# Mutating an antibody Fv against Leptospira TsaE

The target was the tRNA threonylcarbamoyladenosine biosynthesis protein TsaE from Leptospira.

Target sequence: MIKNFVSVPLGKIKPILSALNQNIDNLLSEKKFPCILFSGDLGAGKTTFIRKWMDSRDSGELVNSPTFALHNLYDLNDIPVHHFDLYRIKDISELFELGFDEIWGKEGISLIEWWEIAESMLPKEGRLYLNIEHDTLETRNYTLETSA

Starting Fv, numbered sequentially along each chain: VH: EVQLQQSGPELVQPGASVKISCKTSGYGVHASFKHWVKQSHGKSLEWIGGIIIQAERTSYKQSFKDKATLTVDKSSSTAYMELNSLTSEDSAVYYCATTFLNYWGQGTLVTVSA VL: DILLTQSPAILSVSPGERVSFSCRASQSVRDNLHWFQQRINGSPRLLIEYATTLLSGIPSRFSGSGSGTDFTLTINSVESEDIADYYCQQSFSMTRTFGSGTKLEIK

In silico complex, binder last:
């Protein structure tokens, strides 16, 4: 499945959030642990999108970029949400040493920015791909995919 | 449908450099990473490395770190591989492929003549 | 690097026969093993991902099995269009590696 949202104003992302939540809830109902894989332009608003997504699920958690910490953990009504940013990873062995492969697909919901360097460590099931690209200063293009 | 179009064949002298292009058409996750693969005549496939298009972040097989340079022009959705200091051992077909290795370019033949 | 050993180097069979391709990894790759077909003058074509998952558009006569270190690609009833080289490829490590290949010939 591929779903495109073209020229979306920055404040009008509810349709994307709804589509994402429907797919997440389906996977959770199947006892799978989703990995949401974010891609797209640097500075396109991936962390801001994640903050809005957490709000859409009634989280009170403060969402911060994990670019330097690599991994932030949030609580979503007793479901752990693991937020990763792999932008600064230079060697995939760092990820094995941190045990990220023991989280992905095995517990909670994983939100992974810049996942491409670690693609080979990701589980084959439960992947949701979200691409965010610049369109104009005030709009973005979003693509949600469930298979490749 | 995702399609990859590579630049045409190259006939070059030893010691020269060559730059191969790979333009991806289509949309979505397939365009986020580009793999490069070498196939010498009559031999198996050898992964060279890849690049995260939007971050311009590269990953190389160790044996290719000093041979290949991967770059990208994001505005044209075109990835490039430059091979330097060519020898006869670099004569091969070079492929680009999308994120999951499921869409491949047509290949670019590089022939290094003595 | 993870070495993938394919055997035999050449399979020669008659049309309609069942054929199996072997791939052995130097260490466990779990199910991160994929199969490719390459016809003469063609680009590699992904047939099976994650050991057993047949890609859309690939004929159902192709199947894959195995996990860990031992993997098999099977063509249940070989057709003339299946003449090609077949490669296994692992994605368990960041550095991808391919097997040496098995050439399928039709008698």
């Amino acid at each position: 499945m591929i779903k495109n949202f073209v020229s979306v104003p920055l404040g009008k992302i509810k349709p994307i959030l709804s589509a994402l939540n429907q797919n997440i809830d389906n996977l959770l109902s199947e006892k799978k642990f989703p990995c949401i894989l974010f891609s797209g332009d640097l500075g396109a608003g991936k962390t801001t999108f994640i903050r809005k997504w957490m709000d859409s699920r009634d989280s009170g958690e403060l969402v911060n970029s994990p670019t330097f910490a690599l991994h932030n953990l949030y609580d979503l009504n007793d479901i752990p949400v693991h937020h990763f940013d792999l932008y600064r990873i230079k060697d995939i062995s760092e990820l094995f040493e941190l045990g990220f492969d023991e989280i992905w697909g095995k517990e909670g919901i994983s939100l992974i920015e810049w996942w491409e360097i670690a693609e080979s460590m990701l589980p084959k099931e439960g992947r949701l791909y979200l691409n965010i690209e610049h369109d104009t200063l005030e709009t973005r293009n979003y693509t949600l995919e469930t298979s490749a | 449908e995702v399609q990859l179009q590579q630049s045409g064949p190259e006939l070059v002298q030893p010691g020269a450099s060559v730059k191969i292009s790979c333009k991806t058409s289509g949309y979505g996750v397939h365009a986020s990473f580009k793999h490069w693969v070498k196939q010498s005549h009559g031999k198996s496939l050898e992964w060279i490395g890849g690049i995260i298009i939007q971050a311009e972040r590269t990953s190389y097989k160790q044996s290719f770190k000093d041979k290949a340079t991967l770059t990208v022009d994001k505005s044209s959705s075109t990835a490039y591989m430059e091979l330097n200091s060519l020898t006869s051992e670099d004569s091969a077909v070079y492929y680009c492929a999308t994120t999951f290795l499921n869409y491949w370019g047509q290949g670019t033949l590089v022939t290094v003549s003595a | 690097d993870i070495l993938l050993t394919q055997s035999p180097a050449i399979l020669s069979v008659s049309p309609g026969e069942r054929v199996s391709f072997s791939c052995r990894a130097s260490q466990s790759v779990r199910d991160n093993l994929h199969w490719f077909q390459q016809r003469i003058n063609g680009s590699p074509r992904l047939l099976i991902e994650y050991a057993t998952t047949l890609l859309s558009g690939i004929p159902s006569r192709f199947s894959g099995s195995g996990s860990g270190t031992d993997f098999t690609l099977t063509i249940n009833s070989v057709e003339s269009e299946d003449i090609a080289d077949y490669y296994c490829q692992q994605s368990f490590s960041m550095t991808r590696t391919f097997g040496s290949g098995t050439k399928l010939e039709i008698k």

All structures and binding effects described here were predicted, and none were measured.

## H:F33L + H:R57Q

The H:F33L + H:R57Q mutant scored below the starting template and could not be placed reliably on the target. In the template, H:Phe33 (CDR-H1) lay against Glu116, and H:Arg57 (CDR-H2) hydrogen-bonded to the backbone of Tyr87; residues without a chain prefix are the target's. Either shorter side chain may have fallen short of its partner.

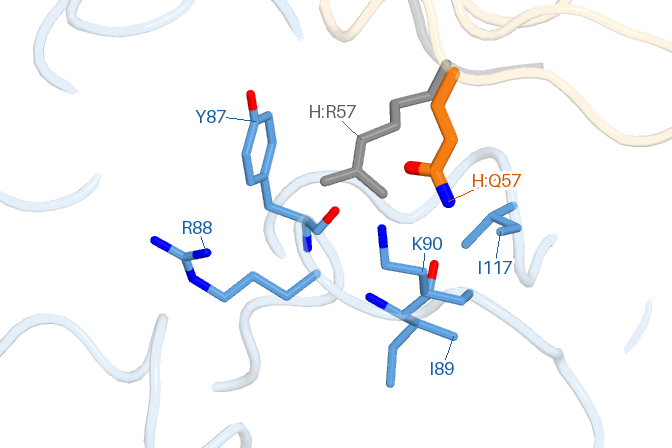
H:R57Q overlaid on the template's pose near Tyr87 and Ile89, with the old side chain gray, the new one orange and target residues blue. These views use one predicted model apiece and draw its polar contacts as dashes; the text goes by what most predictions agree on, which may be fewer bonds.

## H:G28Y + H:S32T

With H:G28Y + H:S32T, the modelled interface deteriorated. In CDR-H1, H:Gly28 had grazed Glu145, while H:Ser32 had hydrogen-bonded to Glu116. Threonine keeps the hydroxyl but adds a methyl group, and tyrosine puts a ring where there was no side chain. Crowding was plausible, though the mutant's placement was too uncertain to show it.

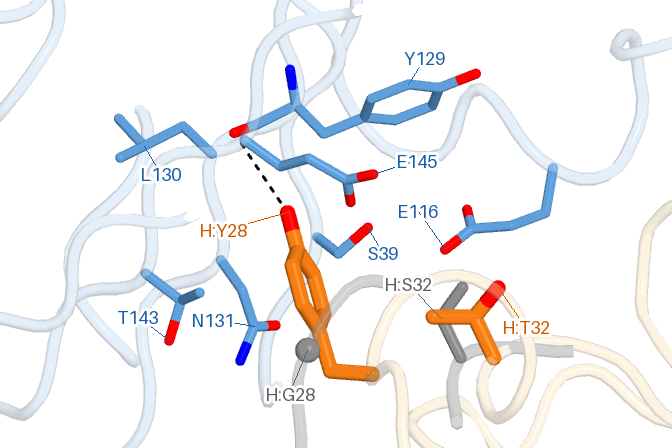
H:S32T and H:G28Y near Glu116, Tyr129 and Glu145.

## H:T99V + L:N32L

H:T99V + L:N32L scored far above the template and replaced it. In CDR-H3, H:Val99 kept threonine's contact with Trp115 and also reached Glu119. In CDR-L1, L:Asn32 had only brushed Ser120, whereas L:Leu32 settled against Phe96. Both mutations put nonpolar groups beside aromatic rings, a likely benefit, though their shares could not be separated.

Nearby, Lys124 exchanged its salt bridge with L:Asp31 for one with framework residue L:Glu49, and L:Ser91 gained a backbone hydrogen bond with Ser120.

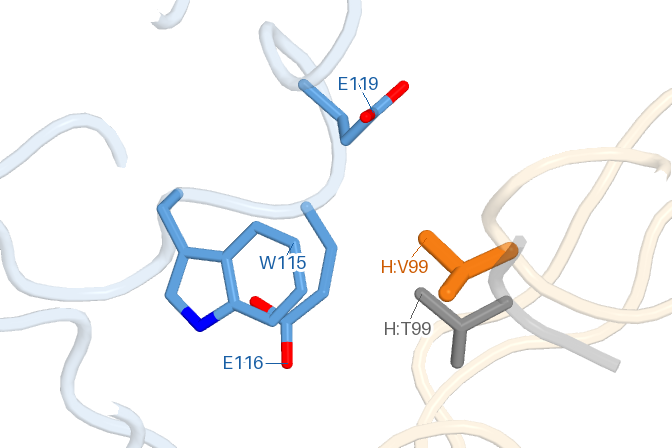
H:T99V beside Trp115, Glu116 and Glu119.

## H:F33M + H:R57Q

The modelled interface deteriorated sharply with H:F33M + H:R57Q, and no dependable pose emerged. In this template, H:Arg57 hydrogen-bonded to the backbones of Tyr87 and Ile89 and leaned on Tyr87 and Ile117. Glutamine offers less reach, while flexible methionine lacks the flat face that H:Phe33 presented to Glu116. Either change could have been responsible.

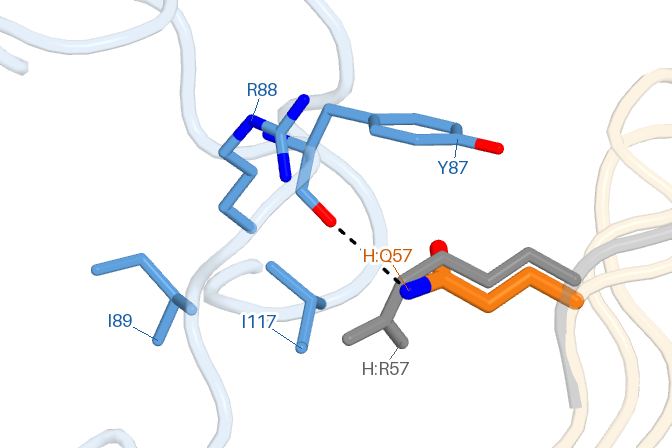
H:R57Q beside Tyr87, Ile89 and Ile117.

## H:I52W + H:V99I + H:F100L

H:I52W + H:V99I + H:F100L scored far below the template, with no trustworthy placement. H:Ile52 (CDR-H2) had nestled against Trp114, Glu116 and Ile117, where tryptophan may have been too bulky. In CDR-H3, isoleucine enlarged H:Val99 beside Trp115, and leucine removed the H:Phe100 ring that had spanned Trp115, Glu119 and Tyr129.

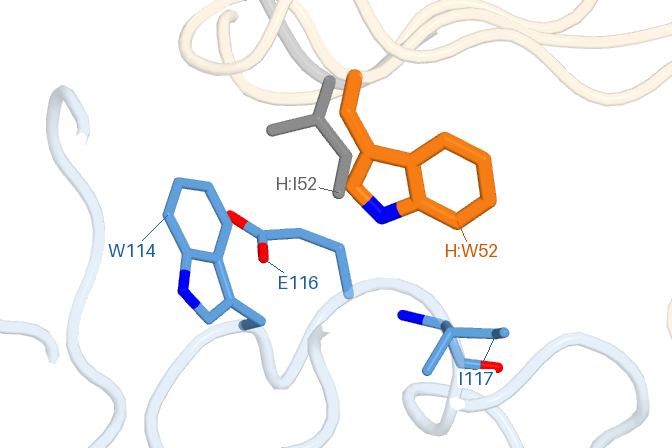
H:I52W beside Trp114, Glu116 and Ile117.

## H:V99T + L:L32N + L:M94L

For H:V99T + L:L32N + L:M94L, the modelled interface deteriorated greatly and the pose became uncertain. The first two mutations restored the original polar residues, giving up the nonpolar groups beside Trp115 and Phe96. The third put a branched side chain in place of L:Met94 (CDR-L3), which had skimmed Ile89 through Ile92 and Ile117. The reversions alone might explain the drop.

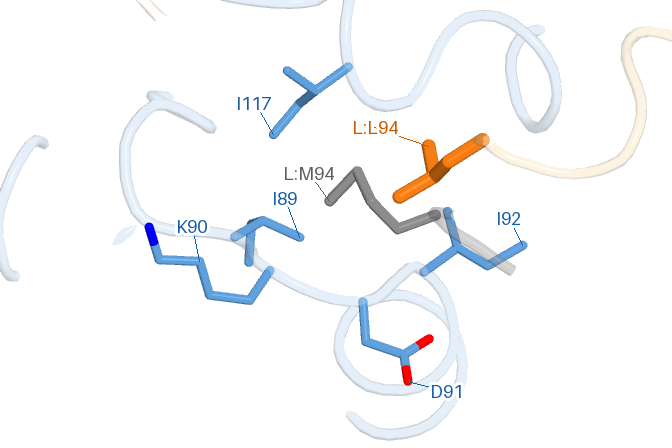
L:M94L near Ile89, Lys90, Ile92 and Ile117.

## L:L32F + L:M94R

The L:L32F + L:M94R mutant scored far below the template and found no convincing position on the target. Phenylalanine may not have fitted where L:Leu32 met Phe96. Arginine at L:94 brought a positive charge toward Lys90 and a cluster of isoleucines, probably a poorer match than neutral methionine.

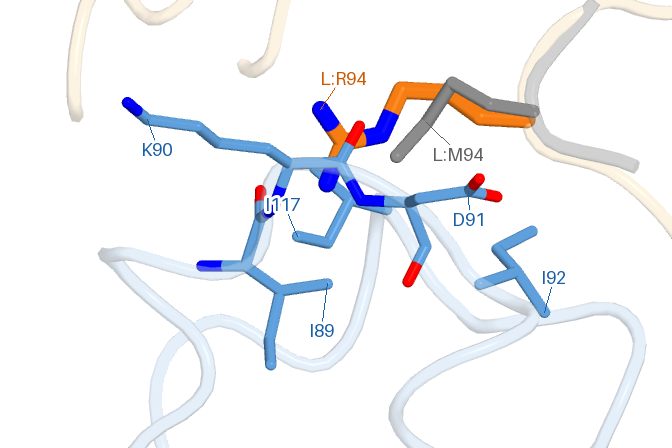
L:M94R overlaid on the template's pose near Lys90, Ile92 and Ile117.

## H:L101F + L:Y50N + L:F92N

With H:L101F + L:Y50N + L:F92N, the modelled interface improved, and this mutant became the template. H:101 (CDR-H3) made no lasting target contact before or after. L:Tyr50 (CDR-L2) had rested on Ser120 and Lys124, but asparagine only grazed Lys124. L:Phe92 (CDR-L3) had lain against Phe96, while its replacement lightly touched Ile92 and Phe96.

The hydrogen bond from H:Gln54 to Glu133 and the salt bridge from L:Arg30 to Asp101 also disappeared. The contacts did not explain this gain.

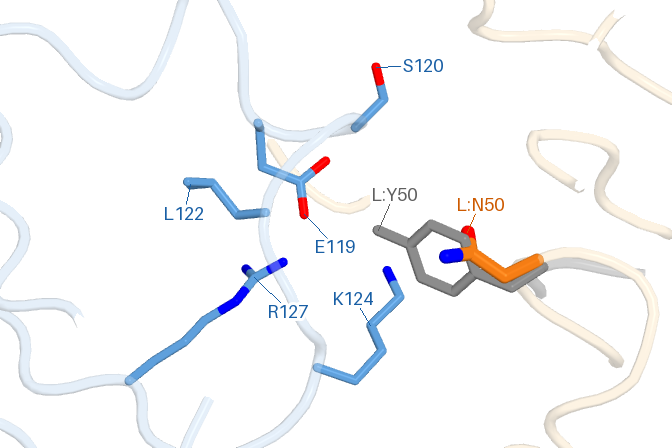
L:Y50N near Ser120, Lys124 and Arg127.

## H:A31D + H:R57I

H:A31D + H:R57I scored above the template and was carried forward. H:Ile57 gave up arginine's hydrogen bonds to the Tyr87 and Ile89 backbones, and its contact with Ile117, to sit against Tyr87 and Trp114. A compact hydrophobic side chain plausibly suited those rings. H:31 (CDR-H1) had no persistent target contact either way, although aspartate could have acted indirectly.

Elsewhere, H:Gln54 gained hydrogen bonds to Asp41 and Glu133, and framework residue H:Lys74 formed a salt bridge with Asp41. H:Ser32 lost its hydrogen bond to Glu116, and H:Val99 its contact with Glu119.

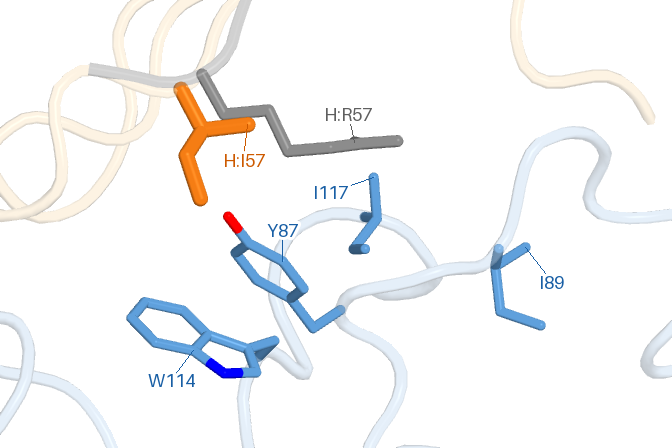
H:R57I beside Tyr87, Trp114 and Ile117.

## H:I52G + L:L32I + L:S91E

H:I52G + L:L32I + L:S91E made the modelled interface deteriorate severely, leaving the pose unresolved. Glycine removed the side chain that met Trp114 and Glu116, and isoleucine shifted the branch point of the residue facing Phe96. L:Ser91 (CDR-L3) had made a backbone hydrogen bond with Ser120; glutamate there risked repulsion from nearby Glu119.

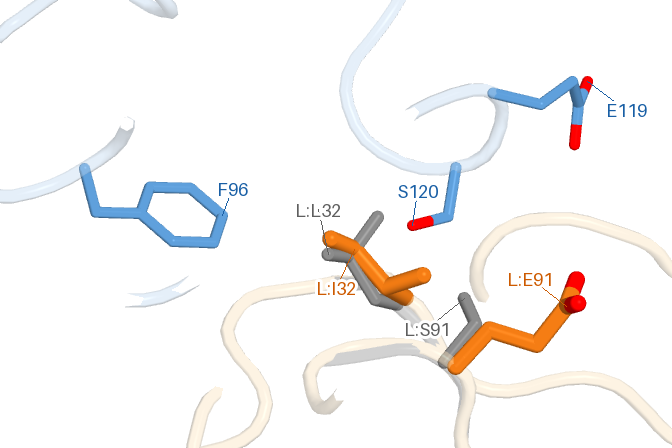
L:S91E and L:L32I overlaid on the template's pose near Phe96, Glu119 and Ser120.

## H:G28L + H:S32Y + H:I57Y

The H:G28L + H:S32Y + H:I57Y mutant scored far below the template and could not be docked with confidence. Every mutation added bulk: at H:28 near Ile2 and Glu145, at H:32 against Glu116, and at H:57 against Tyr87 and Trp114. Overfilling one or more of these sites was a reasonable inference.

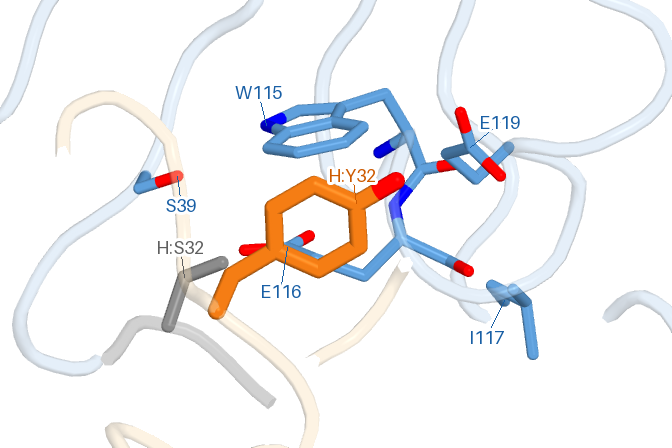
H:S32Y overlaid on the template's pose near Trp115, Glu116 and Glu119.

## H:S32D + L:M94A

A large deterioration of the modelled interface followed H:S32D + L:M94A, with no reliable binding geometry. Aspartate put a negative charge where serine had touched Glu116, inviting repulsion. Alanine was probably too short to preserve the contacts L:Met94 made in this template with Lys90, Ile92 and Ile117.

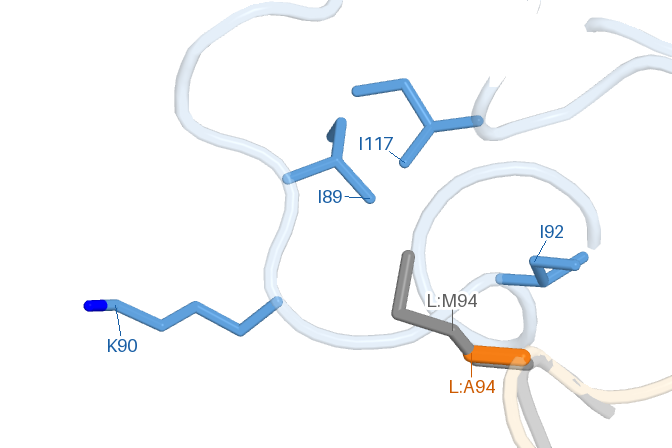
L:M94A overlaid on the template's pose near Lys90, Ile92 and Ile117.

## H:I52A + H:I57L + L:N50Q

H:I52A + H:I57L + L:N50Q scored far below the template. H:Ala52 no longer held Trp114 or Glu116, and H:Leu57 kept Tyr87 but lost Trp114. H:Gln54 also lost its hydrogen bonds to Asp41 and Glu133. L:Gln50 met Lys124 more fully than asparagine had, but L:Glu49 lost its packing there. The loosening of CDR-H2 around Trp114 seemed the likeliest cause.

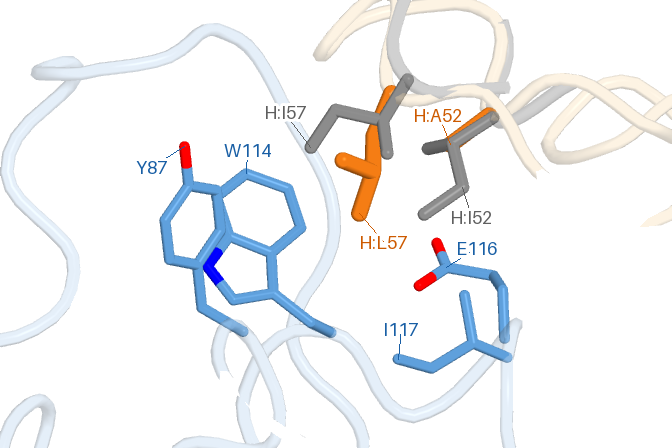
H:I57L and H:I52A near Tyr87, Trp114 and Glu116.

## H:I52L + L:N50M

The modelled interface deteriorated steeply with H:I52L + L:N50M, and the mutant's placement was doubtful. Leucine matches isoleucine in size but branches farther out, so the fit against Trp114 and Glu116 may have depended on shape. Methionine, however, also introduced a longer, nonpolar side chain where L:Asn50 had brushed charged Lys124.

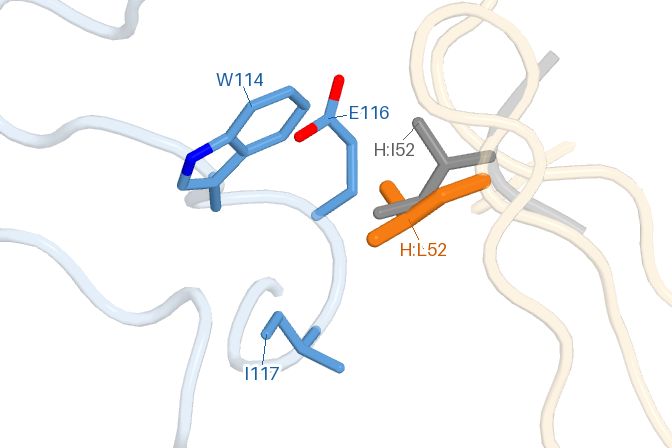
H:I52L overlaid on the template's pose near Trp114, Glu116 and Ile117.

## H:S32N + H:F33H

H:S32N + H:F33H scored far below the template and adopted a different pose. Both original residues had rested against Glu116. Now H:Asn32 hydrogen-bonded to Glu119, while the smaller, more polar ring of H:His33 found no steady partner. The new hydrogen bond apparently did not compensate for the lost fit.

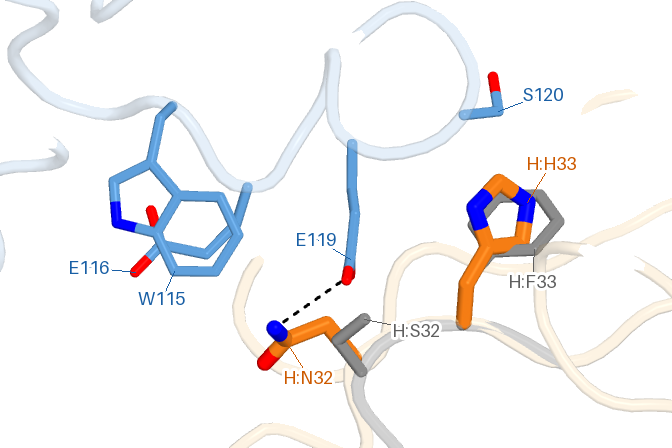
H:S32N and H:F33H near Glu116 and Glu119, with the template overlaid on the new pose.

## H:S32T + H:F100T + L:N92H

The H:S32T + H:F100T + L:N92H mutant scored below the template. H:Thr32 still touched Glu116, L:His92 made fuller contact with Phe96, and H:Val99 regained Glu119. However, H:Thr100 kept only Glu119, losing Trp115 and Tyr129, and H:Gln54 lost its hydrogen bond to Asp41. The missing aromatic contacts probably outweighed the gains.

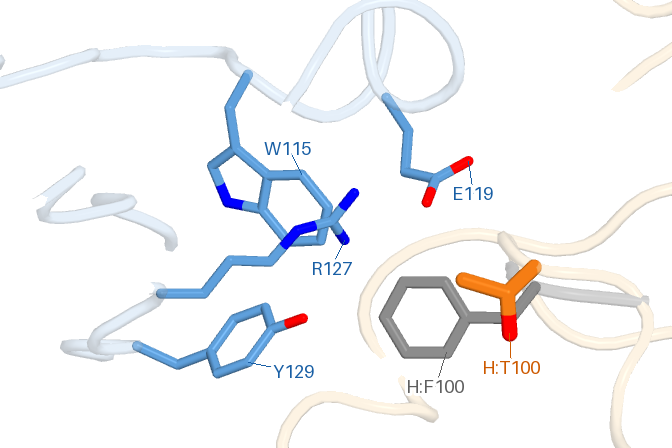
H:F100T near Trp115, Glu119 and Tyr129.

## H:S32L + L:R30Q

With H:S32L + L:R30Q, the modelled interface deteriorated heavily and no pose could be trusted. Leucine placed a larger, hydrophobic group against acidic Glu116. In CDR-L1, glutamine shortened the side chain that had lain against Phe96 and removed its charge. Either could have disturbed the fit.

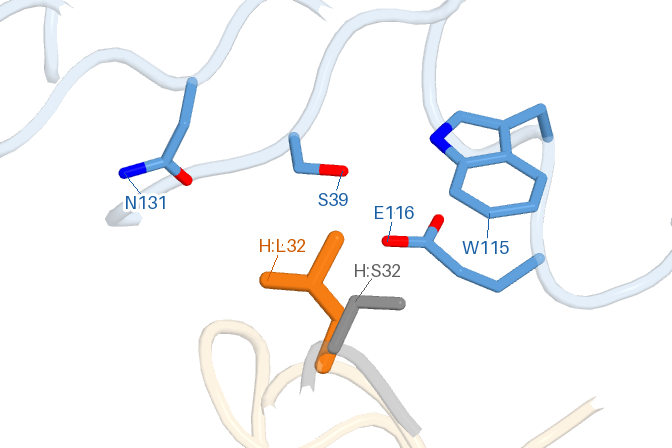
H:S32L overlaid on the template's pose near Ser39, Trp115 and Glu116.

## The resulting Fv and the target's preferences

The best design carried H:A31D + H:R57I + H:T99V + H:L101F + L:N32L + L:Y50N + L:F92N. It scored far above the starting Fv, and its interface was predicted with confidence.

Final sequence: VH: EVQLQQSGPELVQPGASVKISCKTSGYGVHDSFKHWVKQSHGKSLEWIGGIIIQAEITSYKQSFKDKATLTVDKSSSTAYMELNSLTSEDSAVYYCATVFFNYWGQGTLVTVSA VL: DILLTQSPAILSVSPGERVSFSCRASQSVRDLLHWFQQRINGSPRLLIENATTLLSGIPSRFSGSGSGTDFTLTINSVESEDIADYYCQQSNSMTRTFGSGTKLEIK

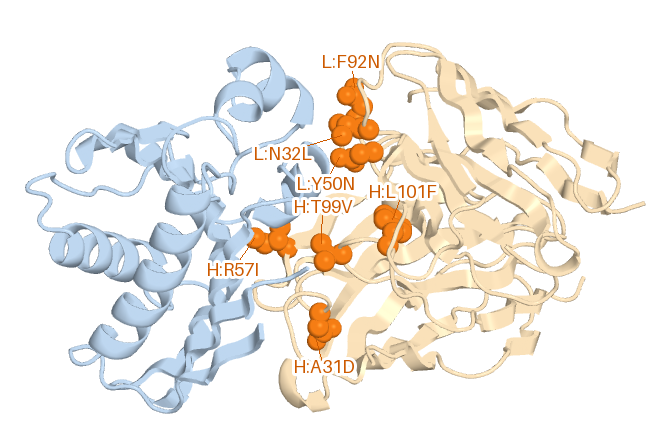
The final complex, with the target pale blue, the binder pale orange and side chains that differ from the start shown as orange spheres.

Since mutations were always combined, preferences at individual positions remained inferences. Overall, the predictions favored closely fitted nonpolar side chains on the target's aromatic residues. Trp114 was covered by H:Ile52, H:Ala55 and H:Ile57, the last also meeting Tyr87. Trp115 took H:Val29, H:Val99 and the ring of H:Phe100, which extended to Tyr129. On the light chain, L:Leu32 and L:Arg30 met Phe96, and flexible L:Met94 reached Ile92 and Ile117.

Around these patches, the favored design kept small H:Ser32 and aromatic H:Phe33 against Glu116. Polar H:Gln54 bonded to Asp41 and Glu133, and the framework supplied opposite charges, H:Lys74 for Asp41 and L:Glu49 for Lys124.

The predictions argued against added bulk at H:28 or H:32, acidic residues facing Glu116 or Glu119, and losing the phenylalanine at H:33 or H:100. Every mutant that replaced H:Ile52 or L:Met94 scored far below its template, even when the replacement was leucine, so the models appeared to favor the shape of these side chains as well as their hydrophobicity.